# Fitting an antibody to a RidA family protein

The surface this antibody covers on its target, a RidA family protein from Alphaproteobacteria, is mostly loops. They are rich in glycine and proline, with exposed hydrophobic side chains among acidic ones, and beside them runs the charged face of a helix. The binder is an antibody Fv, the paired variable domains of a heavy and a light chain. Nothing here comes from an assay: the structures and all effects on binding are a model's predictions.

Target sequence: MVKHVISGPGMEGLPLSEAVRAGDFIFISGMVGFGPDGRIVEGGVAAETDRIMADAADLLKRAGASLADIVKVSICLTDANDFAAFNEAYARYFRKDPPARVSLVADLTIDARVEMDFVAYTGK

Starting antibody sequence: VH: EVQLVQSGAEVKKPGESLKISCKGSGYSNDEHYTGWVRQMPGKGLEWMGMILLNLDYQYYSEKFKVQVTISADKSISTAYLQWSSLKASDTAMYYCARSKNESSVELDYWGQGTLVTVSS VL: DIVMTQTPLSLSVTPGQPASISCRSSQSEVNYLFRFQTHWYLQKPGQSPQLLIYEATKRASGVPDRFSGSGSGTDFTLKISRVEAEDVGVYYCMQNFKYYATFGQGTKVEIK

The two are predicted to dock like this:
Amino acid sequence: MVKHVISGPGMEGLPLSEAVRAGDFIFISGMVGFGPDGRIVEGGVAAETDRIMADAADLLKRAGASLADIVKVSICLTDANDFAAFNEAYARYFRKDPPARVSLVADLTIDARVEMDFVAYTGK
Amino acid sequence: EVQLVQSGAEVKKPGESLKISCKGSGYSNDEHYTGWVRQMPGKGLEWMGMILLNLDYQYYSEKFKVQVTISADKSISTAYLQWSSLKASDTAMYYCARSKNESSVELDYWGQGTLVTVSS
Amino acid sequence: DIVMTQTPLSLSVTPGQPASISCRSSQSEVNYLFRFQTHWYLQKPGQSPQLLIYEATKRASGVPDRFSGSGSGTDFTLKISRVEAEDVGVYYCMQNFKYYATFGQGTKVEIK
């Protein structure tokens, strides 16, 4: 089994990949809600979640997959009071057969309200 | 041989719609983004956005994301830039160009440009 | 979008002399998820733009070695070691963050 790196612009020389495919699995690095100017989008945790989900959907599409193939999501929130708003935004993307999930409260290395990573499964 | 060939010059009136095209050849559509760049008369280059022809996802500059639509027909290796209602301020040269690969945005091959003139 | 500021906006150079063009970004690299990348283009009179330098320092295919790029953080420089007549035109920096890009205003280079 050979892993295949999926990398985006500006990642050369950094100790991470945007995603890694290993067999039928795609492992996606933690994402935060960066807008086009390199700043975290305004609008709170819901807007950040929408940005992350848009980026994840795009990456999965480039990899021949979709959000429906996500089987695991890990979420870090910086403020427990954001959970309800986060969860409302999140639920819009996973209405059927939602993936396994873990949610934690932790500080992030980037000044953001939420970070998410994903595992997708494309096998039969 | 890598080529991007754009549709011909257009003369339009304010309020009309327009769709211009950029046909790529000599490379795989799924390995390069196609970007659009505006140059108003006597002005500099403005990055408008880009599309990977086999994806249904575009990246737009904030300035242009509500002003134009970028689309593609991957079966004929063609990207499109379109306006629903042109303004005189849309008068410009429009270039298409391709990225070096699917994980880069620098534009290594350019079309010849399409001059769009919008006058009352 | 990123804001890129070029200086000077216009440059008049004696043939054979060096030239230097600067580009400053409104954003600096503040984390290691994605680097901001800076590229340089030349648009000769009446022509489509052409890529000169990508990723700050790498020359595009066919670009003479008198062109070099440098810089880090918010400040980037294009140097021409000896300006030749065919180097006239407008030089643009472009910076991207992920899949989003912005051009600088351009620097017009003329021979005096």

Residues are numbered sequentially along each chain, not by an antibody convention. At the start, heavy-chain CDR-H2 rests on the target helix at D58 and R62. Light-chain CDR-L1 lies over target G10, M11, L14 and I110, while CDR-L3 spans loops and helix. Each mutant is built on the best design so far, the incumbent, and judged against it.

1. What does heavy-chain Y57L do in CDR-H2? Result: the modelled interface improves greatly, and this mutant becomes the incumbent. The tyrosine lies against target D58, whereas the leucine touches both D58 and R62. Charged side chains have hydrocarbon stems, and a compact aliphatic group may fit against those stems better than a broad ring does.

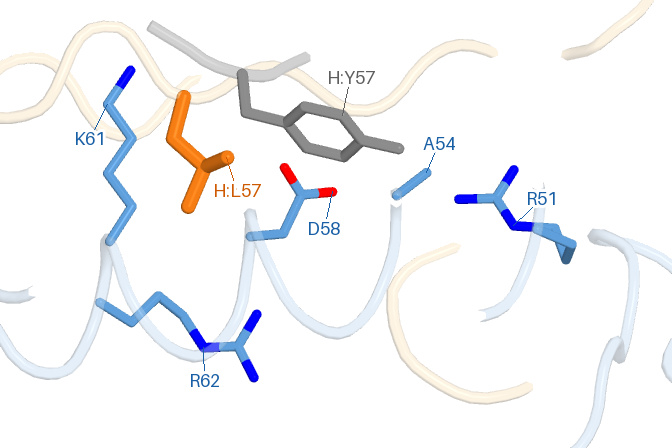
Heavy-chain Y57L beside target D58, K61 and R62, with the old side chain in gray, the new one in orange and target residues in blue. In every panel, a dashed line is a polar contact in that particular model; the text goes by what most predictions agree on, which may be fewer bonds.

2. How does light-chain L33Y fare in CDR-L1? Result: it is predicted to be harmless but no help, so the incumbent stays. Leucine touches only target I110. Tyrosine also reaches target V32, F34 and E115, and hydrogen-bonds to E115. Nearby, light-chain F34 gains target E18, while light-chain N31 loses I110. The wider footprint brings no evident benefit.

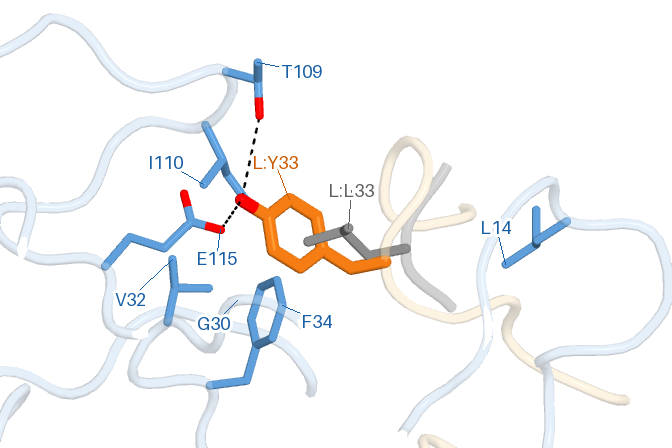
Light-chain L33Y among target V32, F34, I110 and E115.

3. What about light-chain L33Y + R35L? Result: the modelled interface is about as good as before, and neither substitution is kept. The tyrosine settles as it did alone, adding a hydrogen bond to target T109. Leucine at 35 gives up arginine's hydrogen bond to the target E12 backbone, but still rests on G10 and L14. It also keeps the backbone-to-backbone bond with G10, which needs no particular side chain.

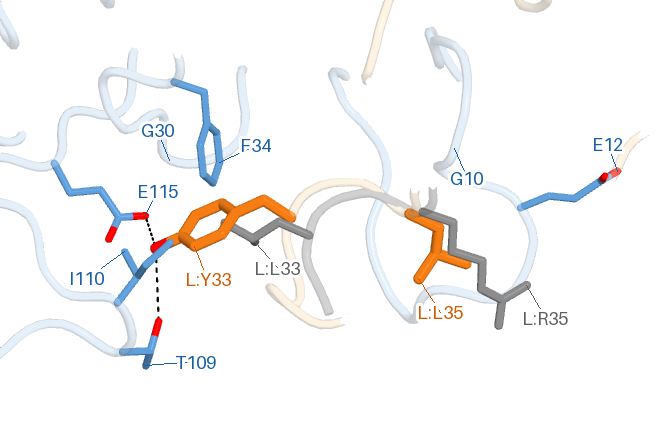
Light-chain L33Y + R35L with target G10, E12, F34, T109, I110 and E115.

4. Does light-chain R35K + K58N make a difference? Result: the pair is computed to be neutral, and the incumbent stands. Lysine at 35 reproduces arginine's contacts with target G10, E12 and L14. In CDR-L2, asparagine at 58 loses the salt bridge to target E12, which suggests that this bridge contributes little.

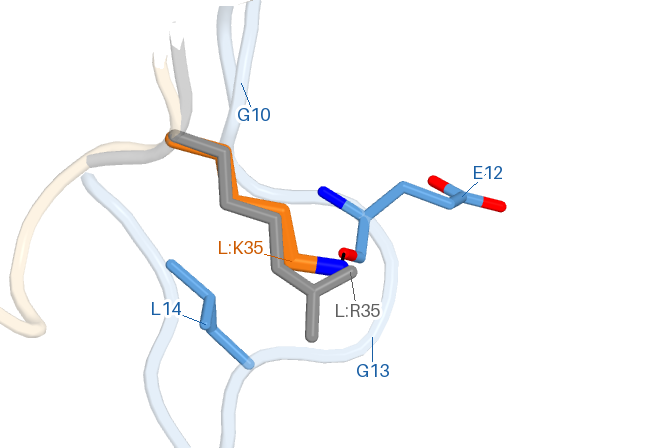
Light-chain R35K next to target G10, E12, G13 and L14.

5. What follows from heavy-chain L57H + light-chain E55N? Result: the modelled interface deteriorates, and the mutant is dropped. Histidine retains leucine's helix contacts, adds target K61 and hydrogen-bonds to D58, although heavy-chain L55 loses its backbone hydrogen bond with K61. The light-chain asparagine removes a negative charge from beside target E12. Much of this looks attractive, so the contacts do not readily explain the decline. Heavy-chain 57 may prefer a nonpolar side chain, but the two effects cannot be separated.

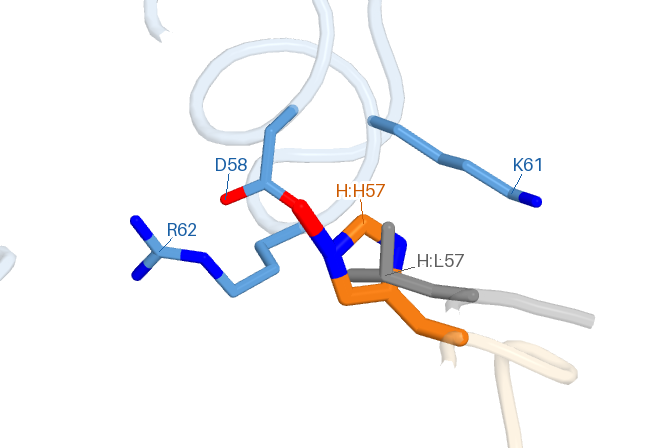
Heavy-chain L57H against target D58, K61 and R62.

6. How does heavy-chain S103N + light-chain Y32G + L33Y + F34Y turn out? Result: the combination is predicted to be helpful, and all four substitutions pass into the new incumbent. Light-chain Y33 again covers target V32, F34, I110 and E115. Light-chain Y34 keeps the phenylalanine's contact with target M11, adds E18 and F34, and hydrogen-bonds to E18, a natural partner for a hydroxyl. Glycine at 32 removes a ring that only grazed the target. In CDR-H3, asparagine rests on target S7 and G8 but loses serine's hydrogen bond to the S7 backbone. Since L33Y alone is neutral, the gain probably requires at least one of its companions.

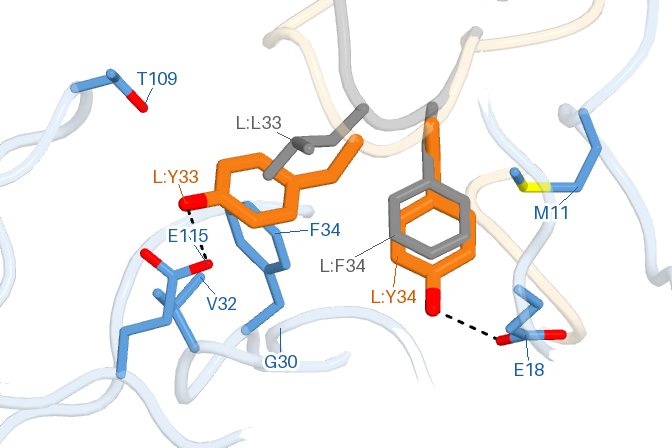
Light-chain L33Y + F34Y with target M11, E18, V32, F34 and E115.

7. What is the effect of light-chain R35Y + Y99E? Result: this pair is computed to be unfavorable and is not kept. Tyrosine at 35 loses the hydrogen bond to the target E12 backbone, as leucine did without apparent cost. In CDR-L3, glutamate at 99 stays on target P9 but exchanges tyrosine's packing and hydrogen bond with R62 for a salt bridge. That makes position 99 the likelier cause, though a bulky ring at 35 could also be responsible.

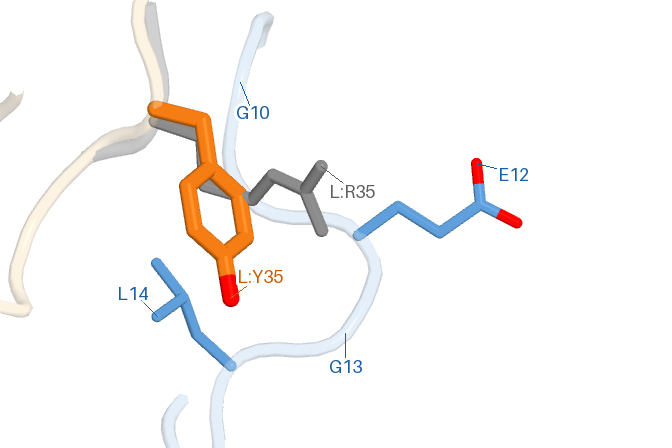
Light-chain R35Y alongside target G10, E12, G13 and L14.

8. Where does light-chain Y33P + F97Y + Y99H + Y100F lead? Result: the modelled interface deteriorates sharply, leaving the incumbent in place. Proline at 33 merely brushes the patch that tyrosine covered, loses the bond to target E115 and may constrain the loop. Histidine at 99 keeps target P9 but lets go of R62. The new rings at 97 and 100 preserve their contacts, with target F34 and G38 and with P36 respectively. The visible losses point to 33 and 99, without isolating either.

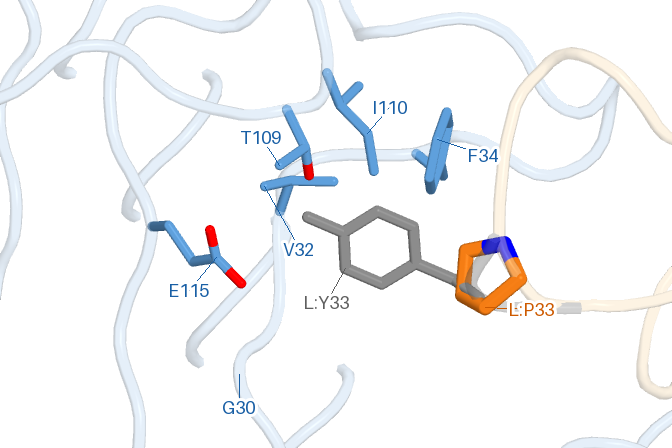
Light-chain Y33P facing target V32, F34, I110 and E115.

9. What happens with light-chain Y33T + Y34H + E55R + F97L? Result: the set is predicted to be very harmful and is discarded. Threonine at 33 touches target L16 in place of the patch around I110. Histidine at 34 loses target M11, E18 and F34, and leucine at 97 keeps G38 but also loses target F34. Arginine at 55 turns a like-charge approach to target E12 into a salt bridge, which apparently cannot make up for so much lost aromatic packing.

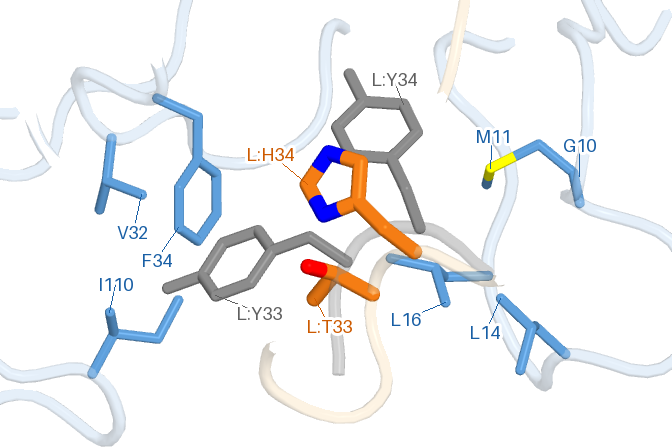
Light-chain Y33T + Y34H with target M11, L14, L16, V32, F34 and I110.

10. How does the interface respond to heavy-chain Y59L? Result: the substitution is computed to be unfavorable, so tyrosine stays. In the incumbent, this CDR-H2 ring only skims target D58 and R62, and leucine skims D58 alone. Such faint contacts do not explain the loss. The tyrosine does hydrogen-bond to one or the other in several related designs, an option leucine lacks.

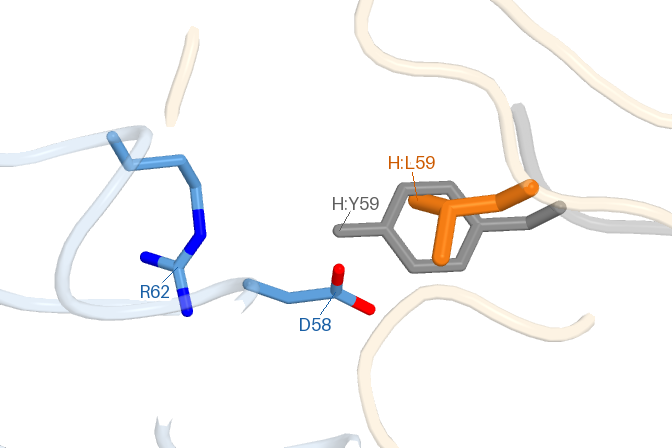
Heavy-chain Y59L near target D58 and R62.

11. What does light-chain Y33F change? Result: removing the hydroxyl is predicted to be harmless, with no gain to displace the incumbent. Phenylalanine lies against the same target residues, V32, F34, I110 and E115, without the hydrogen bond to E115. That bond therefore seems dispensable, and whatever this position contributes probably comes from the ring.

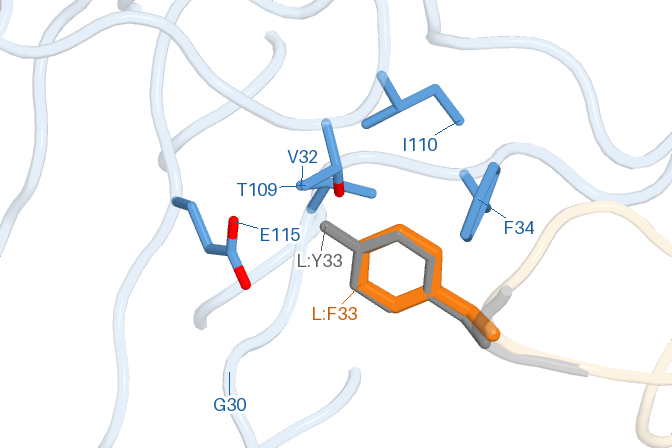
Light-chain Y33F among target V32, F34, I110 and E115.

12. And light-chain R35K on its own? Result: the modelled interface holds about level, and arginine is retained. Lysine again keeps the backbone pairing with target G10, the packing against G10 and L14, and the hydrogen bond to the E12 backbone. The two long, positive side chains appear interchangeable here.

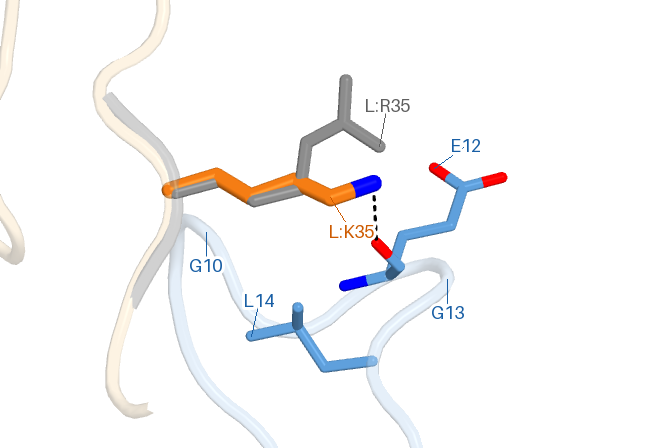
Light-chain R35K beside target G10, E12, G13 and L14.

13. What comes of heavy-chain L55Q + L57N + light-chain Y33L + F97H? Result: together they are computed to be strongly unfavorable, and none is carried forward. Glutamine at 55 keeps target R62 but loses both packing and a backbone hydrogen bond with K61. Asparagine at 57 trades packing on target D58 for hydrogen bonds, while touching K61 and R62. In the light chain, leucine at 33 loses target V32 and E115, and histidine at 97 sets a more polar ring against F34 and G38. The blame cannot be divided, but as in mutant 5, extra hydrogen bonds to D58 do not rescue the design.

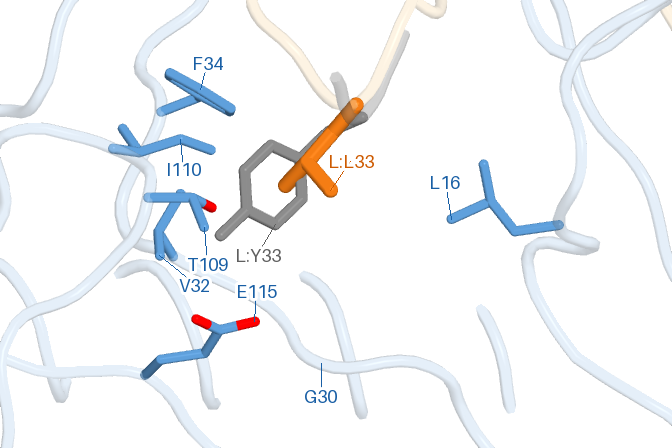
Light-chain Y33L with target L16, V32, F34, I110 and E115.

14. How does heavy-chain L55Y + K100A fare? Result: the modelled interface improves, making this mutant the incumbent. Tyrosine at 55 keeps the backbone hydrogen bond with target K61 and the contact with R62, though it no longer packs against K61. Neither lysine nor alanine at 100, in CDR-H3, makes lasting contact with the target. Elsewhere, heavy-chain Y59 gains a hydrogen bond to target D58, while heavy-chain N103 leaves G8 and light-chain Y99 stops packing against R62. These shifts offer no clear explanation, and either substitution could be acting indirectly.

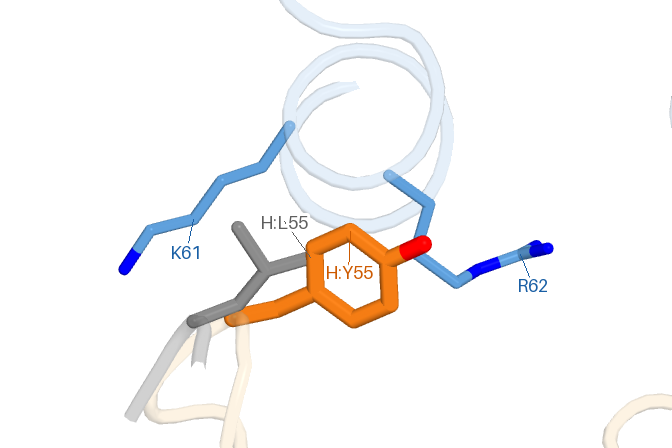
Heavy-chain L55Y next to target K61 and R62.

15. What does light-chain Y33L + F97Y do? Result: the pair is predicted to be harmful, and the incumbent remains. Leucine holds target F34 and I110 but gives up V32 and E115, and neighboring light-chain Y34 slips off target F34. Tyrosine at 97 matches phenylalanine's contacts, while framework contacts with target P36 and D37 disappear. Reduced coverage at 33 is a plausible cause. However, leucine and tyrosine perform alike in mutant 2, so either the altered loop now depends on the ring or the hydroxyl at 97 carries a cost.

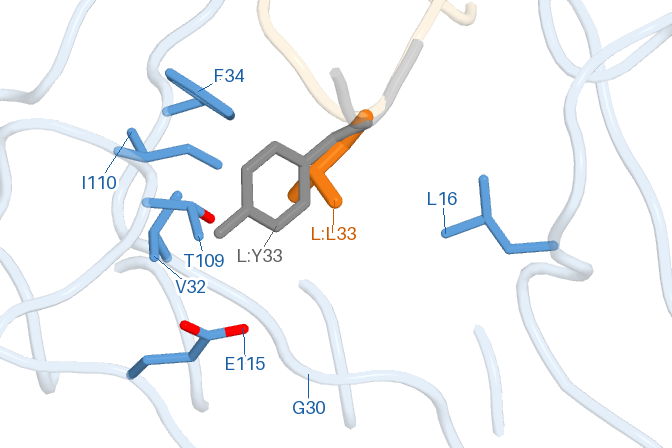
Light-chain Y33L opposite target V32, F34, T109, I110 and E115.

The best design overall is mutant 14, whose interface is confidently modelled and predicted to be far better than the starting one. It accumulates the substitutions of mutants 1, 6 and 14: heavy-chain L55Y + Y57L + K100A + S103N and light-chain Y32G + L33Y + F34Y.

Final antibody sequence: VH: EVQLVQSGAEVKKPGESLKISCKGSGYSNDEHYTGWVRQMPGKGLEWMGMILLNYDLQYYSEKFKVQVTISADKSISTAYLQWSSLKASDTAMYYCARSANENSVELDYWGQGTLVTVSS VL: DIVMTQTPLSLSVTPGQPASISCRSSQSEVNGYYRFQTHWYLQKPGQSPQLLIYEATKRASGVPDRFSGSGSGTDFTLKISRVEAEDVGVYYCMQNFKYYATFGQGTKVEIK

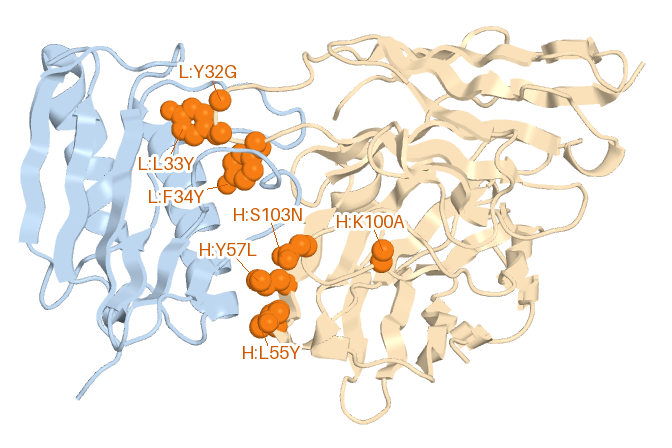
The whole final complex, with the target in pale blue, the antibody in pale orange and side chains that differ from the start as orange spheres.

So what does this target want from a binder? Along its helix, at D58, K61 and R62, the predictions favor leucine at heavy-chain 57, the only substitution to give a gain by itself. They also favor tyrosine over leucine at heavy-chain 59. Tyrosine at heavy-chain 55 is supported only in company with alanine at heavy-chain 100.

Over the target's loops, the predictions favor light-chain aromatics: tyrosine or phenylalanine at 33 against V32, F34 and I110; tyrosine at 34 against M11 and E18; phenylalanine at 97 against F34 and G38; and tyrosine at 99 between P9 and R62. Most of this evidence comes from combined substitutions, and every mutant that removes the aromatic ring at 33 also alters 97. Light-chain 35 holds target G10 through its backbone and accepts arginine, lysine or, alongside Y33, leucine.

The designs to avoid, by these predictions, strip several of those rings or exchange packing for polar contacts. Although the target displays many charges, the mutants that add a salt bridge to E12 or R62, or a hydrogen bond from heavy-chain 57 to D58, are all computed to be unfavorable in the combinations tried.